Side-chain swaps in a minibinder against D-glycerate 2-kinase

The starting design was a helical minibinder of 74 residues, modelled against D-glycerate 2-kinase from Alphaproteobacteria. All structures and rankings here were computed, and no affinity was measured.

Target: MAESNSLTLIATPFFALEAAADVARRAGVTPIILGDALEGESCSAGTLFAGMARSVRQHGQPVVAPAVLLSGGETTVTIRPGEKPGKGGRNTEFLLACAQNLAGEAGIWGMAGDSDGIDGTEDAAGALIGPQTLARGAALGLSAEDFLKRHDSYSYFKKLDDLVMTGPTLTNVNDIRMILVL

Starting design: MTPYERVKEVYRRWARGEITYEEASREFFALLEEAEERVLEEYAEDEEEGDEDMRYMILLYLIFFPFIRAMRRR

Predicted structure:
Amino acid sequence: MAESNSLTLIATPFFALEAAADVARRAGVTPIILGDALEGESCSAGTLFAGMARSVRQHGQPVVAPAVLLSGGETTVTIRPGEKPGKGGRNTEFLLACAQNLAGEAGIWGMAGDSDGIDGTEDAAGALIGPQTLARGAALGLSAEDFLKRHDSYSYFKKLDDLVMTGPTLTNVNDIRMILVL
Amino acid sequence: MTPYERVKEVYRRWARGEITYEEASREFFALLEEAEERVLEEYAEDEEEGDEDMRYMILLYLIFFPFIRAMRRR
Repeated sequence: MAESNSLTLIATPFFALEAAADVARRAGVTPIILGDALEGESCSAGTLFAGMARSVRQHGQPVVAPAVLLSGGETTVTIRPGEKPGKGGRNTEFLLACAQNLAGEAGIWGMAGDSDGIDGTEDAAGALIGPQTLARGAALGLSAEDFLKRHDSYSYFKKLDDLVMTGPTLTNVNDIRMILVL
Repeated sequence: MTPYERVKEVYRRWARGEITYEEASREFFALLEEAEERVLEEYAEDEEEGDEDMRYMILLYLIFFPFIRAMRRR
């Protein structure tokens, strides 16, 4: 239904997540949609998703691999009074926190992005992570902890060439967060 | 061009308007098939796991792609 020339916004966050899930099934990957309205601190969400990914890998719960955990909803990056944040966004902070907690665990990859084309900066960006993300960062002299502390996660992924540019989309649309376990 | 860069370039070509969604999707599935064949060959020969990383990356882009398309304005 996204192809009407006289459209108002008709795509919903859940409909878009189902589109991703359909392709996952075609590719032999079992999707699980955790919800389309997950909120909270981006770095906390990253920690929770790392735990869920390990549970999938170790225990086949909540779903048996090969699997992809999918969610939508807008997480938040809270800036403390007096902080001068770097160039971060909710999706890049989610991913960097997730990568830090996974600590290079094999078999777990992630991607997240803002469907409205803006992830807390003028550049429309998401990013991806894998088992080598932190090691690649360290080889360039980058500390994930430092970039998270400064809310500068966008710059971390830019230096790694791991940004995913989403481009302009419809306004007021959710993020997508994906964690893939094979 | 590395296998890693090949995957990213398909997405970037679509984002730049150089290929259609259908063309990009076909390229992603073709890359996935190629990577899966190489993983099986590597396993059988007990060699590097480089193509497993590519397989993961292709799957990430494949699954991410329809979400972004569903949300885009024409």

Binder helix 4 laid L60, I63, F64 and F67 across a largely nonpolar surface of target helices and strands. From helix 1, K8 and R12 formed salt bridges with target D161. Each candidate was built on the incumbent, the best design so far, and compared with it.

Y56->W/I63->Y ranked far worse and gave no reliable pose. Binder Y56 had hydrogen-bonded to the target backbone at G107 and L182, while I63 had nestled against target A20, A24, V68 and M178. A tyrosine may have been too bulky for that nonpolar site, although neither swap was tested alone.

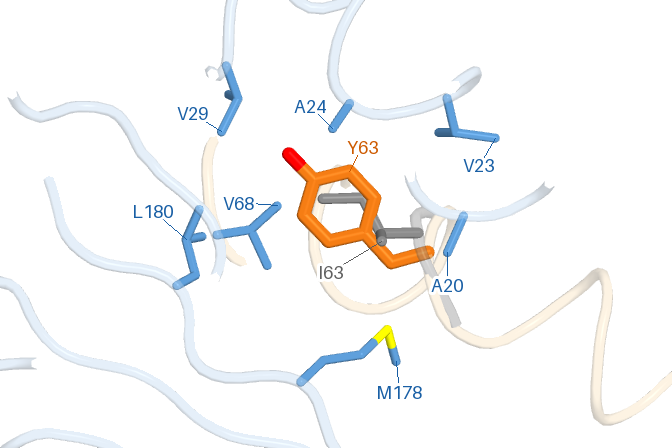
I63->Y near target A20, A24, V68 and M178, with the old side chain gray, the new one orange and target residues blue. Dashes in these pictures mark polar contacts in a single prediction; the text follows the consensus of the predictions, so the two can differ.

Y56->A/M57->W ranked better and became the incumbent. Alanine gave up the tyrosine's hydrogen bonds but still touched target W109, while tryptophan extended position 57 from target W109 to L128 and I129. The broader nonpolar contact may have outweighed the loss.

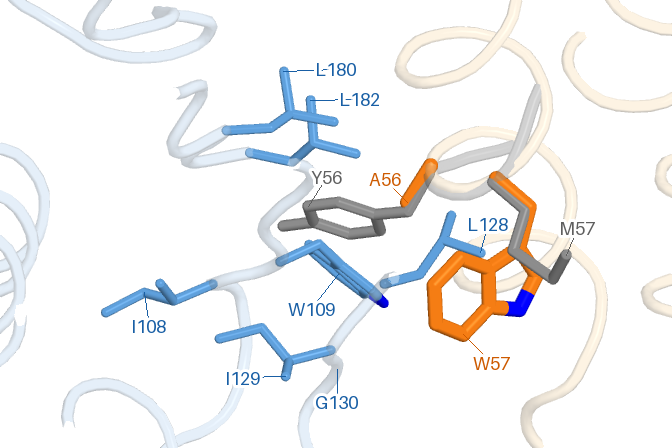
Y56->A/M57->W with target W109, L128, I129 and L182.

A56->L/P66->A was predicted to impair binding severely. Leucine reached target L180 and L182, but alanine only grazed target A19 and V23, where proline had packed. The binder shifted, and its Y4 and Y11 lost hydrogen bonds to the target.

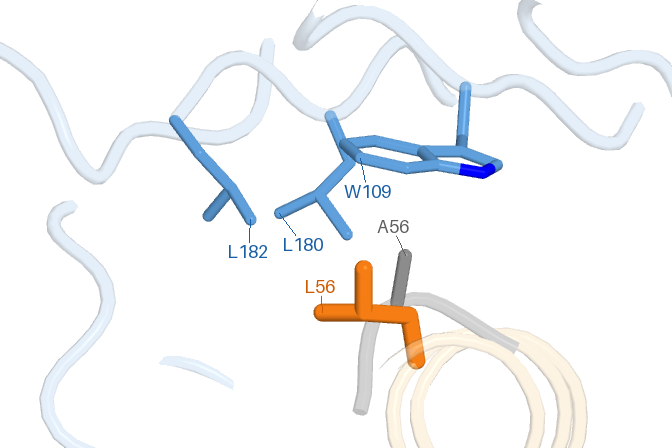
A56->L beside target W109, L180 and L182.

Y4->H/R55->F/A56->L/Y61->M ranked far worse, with no dependable placement of the binder. Y4 had hydrogen-bonded to target D162, Y61 had covered target M111, L128 and V164, and R55 had made little contact. Leucine at 56 had now accompanied two large declines, always alongside other swaps.

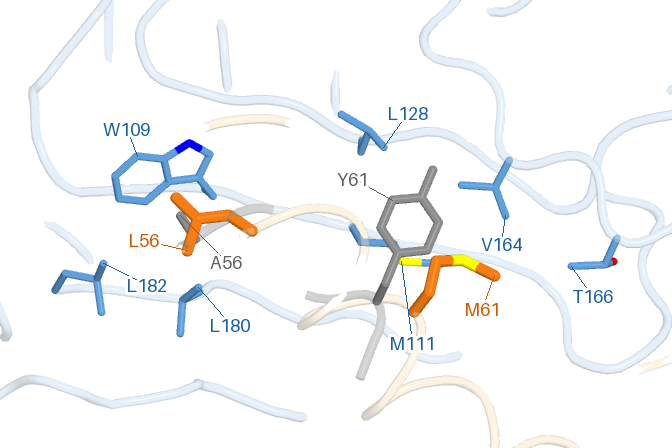
A56->L/Y61->M among target W109, M111, L128 and V164.

Y21->F/E22->S/Y61->F was predicted to improve binding and was carried forward. The pose shifted, bringing two previously unengaged helix 2 positions onto the target. F21 lay against target L128 and D161 through V164, with a backbone hydrogen bond to D161, and S22 also bonded to D161. Removing a glutamate plausibly eased the approach to this acidic loop. Binder F61 retained only target M111, and binder K8 lost its salt bridge, while E37 gained one with target R26.

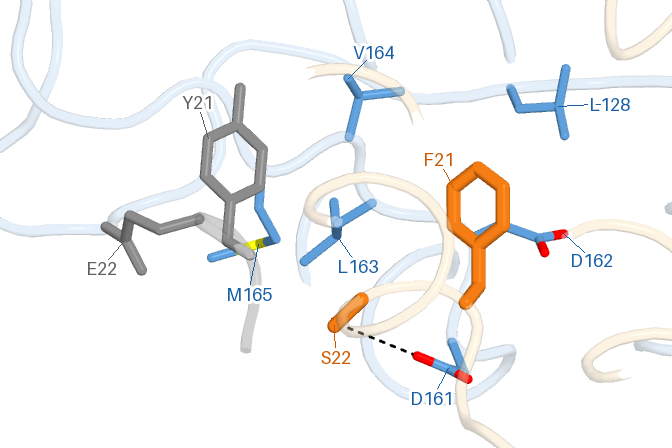
Y21->F/E22->S at target L128 and D161 through M165, with the old binder laid onto the new pose.

The predicted effect of E36->V/I63->K/F64->Y was strongly negative, and no credible pose emerged. Binder E36 had been peripheral, but I63 occupied its nonpolar site and F64 rested on target M111, A112, G113, I176 and M178. Burying a charge and a hydroxyl there would probably be costly.

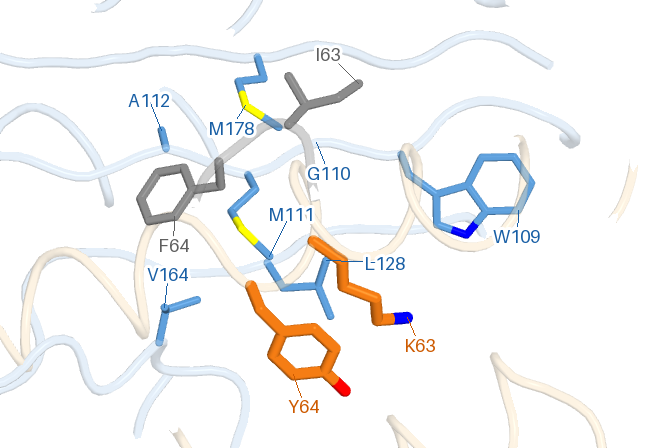
I63->K/F64->Y near target M111, A112 and M178, with the variant laid onto the earlier design's pose.

F61->W/F67->I ranked far below the incumbent. Tryptophan added target L128 and V164, while isoleucine kept target A16 and I176 and traded V173 for A20. The pose moved, and binder F21 lost target L128 and D161, possibly through competition with the larger ring at 61.

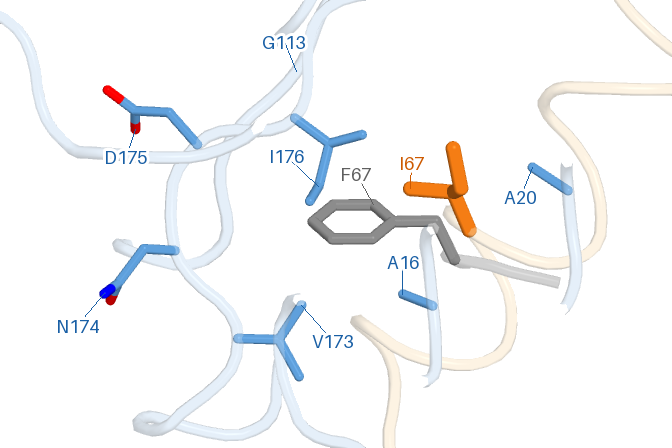
F67->I among target A16, A20, V173 and I176.

R26->E/E36->F/A56->Y/P66->A, all on the binder, was predicted to be tolerated, ranking about level, and the incumbent stayed. E26 made a backbone hydrogen bond with target M165, F36 remained marginal, and A66 touched target V23. The restored Y56 covered target W109, L180 and L182, so position 56 did not simply demand a small residue.

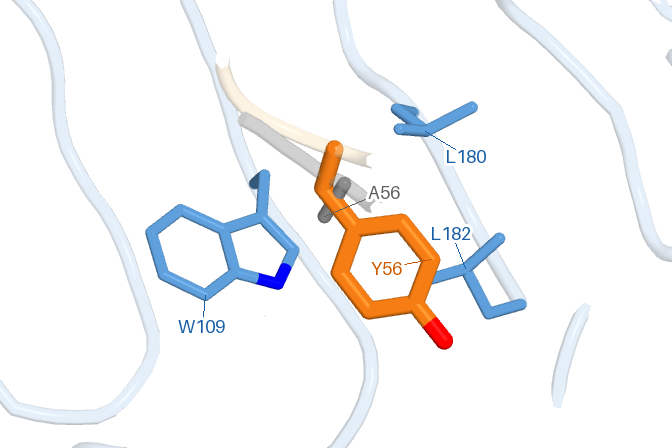
A56->Y against target W109, L180 and L182.

F21->L/S22->N/S25->A/L60->V was predicted to bind far worse. None of the three new helix 2 residues held a steady contact, leaving the target's D161 loop without the ring and hydrogen bonds they replaced. The shorter valine also lost target W109 and G110, which L60 had reached.

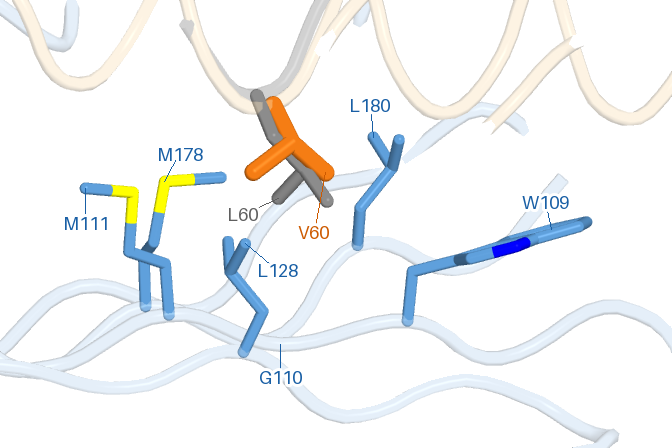
L60->V near target W109, G110, M111, M178 and L180.

S22->H/F29->Y ranked worse. Histidine did not reproduce the serine's hydrogen bond to target D161, and position 29 left target V164 for a glancing contact with V23. In the shifted pose, binder F21 also lost target L128 and D161, suggesting that its placement depended on the surrounding helix.

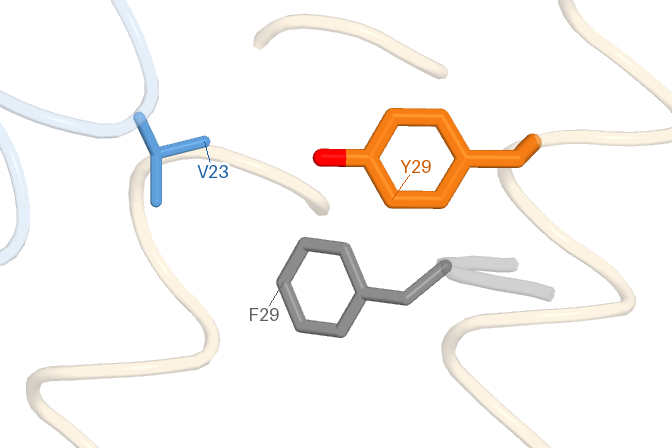
F29->Y near target V23, with the old binder laid onto the new pose.

S25->M/M71->Q/R72->N was predicted to be damaging. Binder M71 had contacted target S115, T166, T169 and L170, whereas glutamine met only target A16. N72 lost the arginine's hydrogen bond to the target T166 backbone, and M25 found no steady partner. The binder moved, again loosening F21.

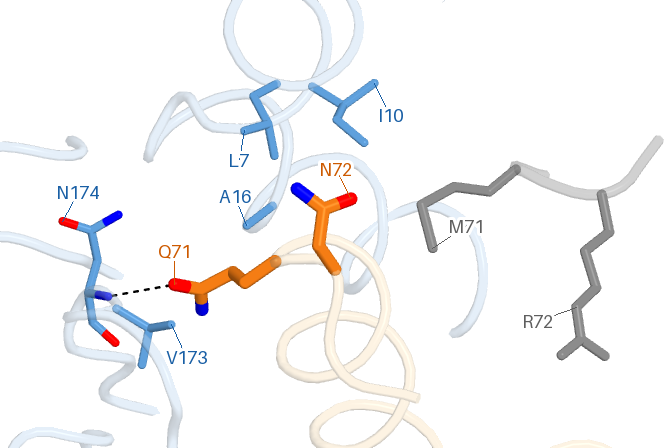
M71->Q/R72->N near target A16, V173 and N174, with the old binder laid onto the new pose.

For F67->Q/A70->R/R72->K, the predicted effect was large and negative. Glutamine hydrogen-bonded to the target A16 backbone and R70 reached target F15, but K72 lost the bond to target T166. A polar amide was probably a poor substitute for a ring between target A16 and I176.

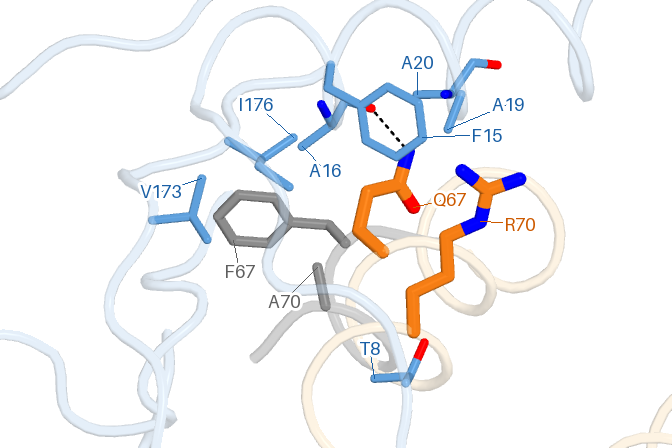
F67->Q/A70->R with target F15, A16, A20 and I176.

E37->K/E52->S/F67->L ranked far worse. Charge reversal removed the salt bridge to target R26, and serine lost the glutamate's packing on target W109 and L182. Leucine still contacted target A16 and I176 and added L17 and A20, but the pose shifted and binder F21 lost its hold on target D161.

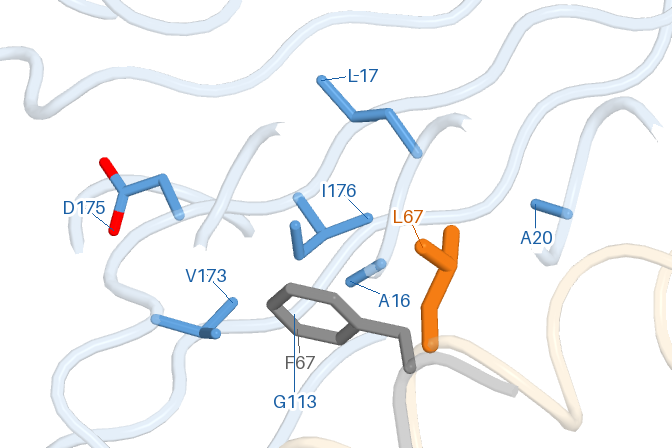
F67->L among target A16, L17, A20 and I176.

S25->A/F28->M/W57->F/P66->A was predicted to be advantageous and replaced the incumbent. A25 and F57 only brushed the target, position 28 still had no steady contact, and A66 kept target V23 but lost A19. These contacts did not explain the gain. Elsewhere, binder W14 met target L128, D53 hydrogen-bonded to target W109 and F67 reached target S115, perhaps reflecting a subtle repacking.

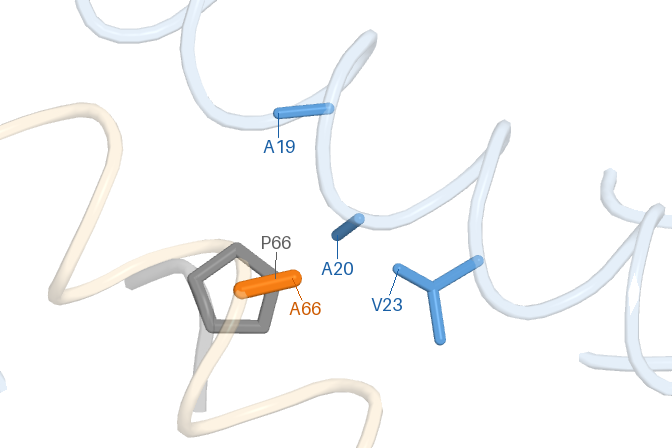
P66->A beside target A19, A20 and V23.

F21->A/E36->L/E37->M was predicted to bind much worse. Alanine lost all of the ring's contacts with target L128 and the D161 loop, and L36 made no steady contact. M37 exchanged its predecessor's salt bridge for packing on target V23, R26 and A27. Because binder E33 took over that bridge, the missing ring seemed the likelier cause.

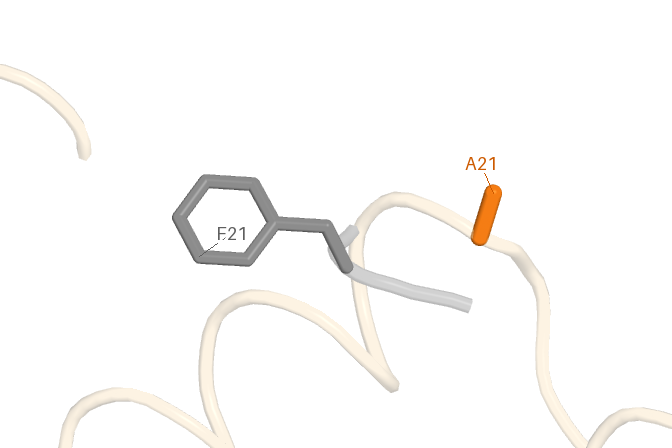
F21->A, with the old binder laid onto the new pose and no target residue close enough to be drawn.

The best design overall was the incumbent formed by S25->A/F28->M/W57->F/P66->A. It ranked far better than the start, had a confidently predicted interface, and differed by Y21->F/E22->S/S25->A/F28->M/Y56->A/M57->F/Y61->F/P66->A.

Final design: MTPYERVKEVYRRWARGEITFSEAAREMFALLEEAEERVLEEYAEDEEEGDEDMRAFILLFLIFFAFIRAMRRR

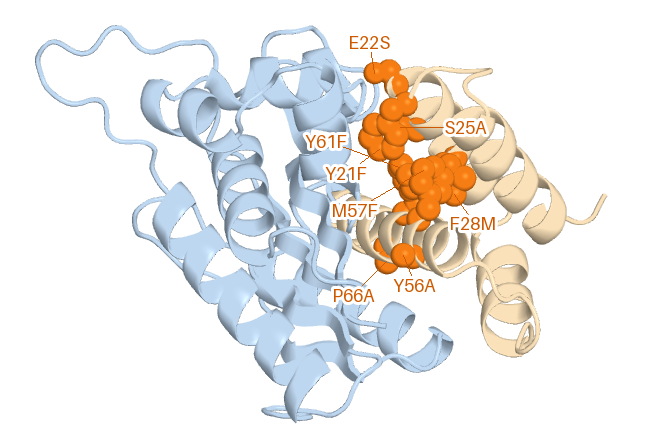
The final complex, with the target pale blue, the binder pale orange and side chains that differ from the start shown as orange spheres.

For this target, the predictions favored a nonpolar face on binder helix 4: leucine at 60 and phenylalanine at 64 over target M111 and M178, isoleucine at 63 against target A20, A24 and V68, and phenylalanine at 67 between target A16 and I176. They also favored phenylalanine at binder 21 on the target's D161 loop, with serine beside it at 22, phenylalanine at 61, methionine at 71 and an acidic side chain near target R26. Alanine or tyrosine could serve at binder 56, and alanine was compatible with 66.

The changes to avoid, by these predictions, were bulk or charge at binder 63, added polarity at 64, leucine at 56, a shorter side chain at 60, and loss of the ring at 21 or 67. Every candidate combined several swaps, so these preferences remain inferences, best supported where a pattern recurred, as at 21, 63 and 67.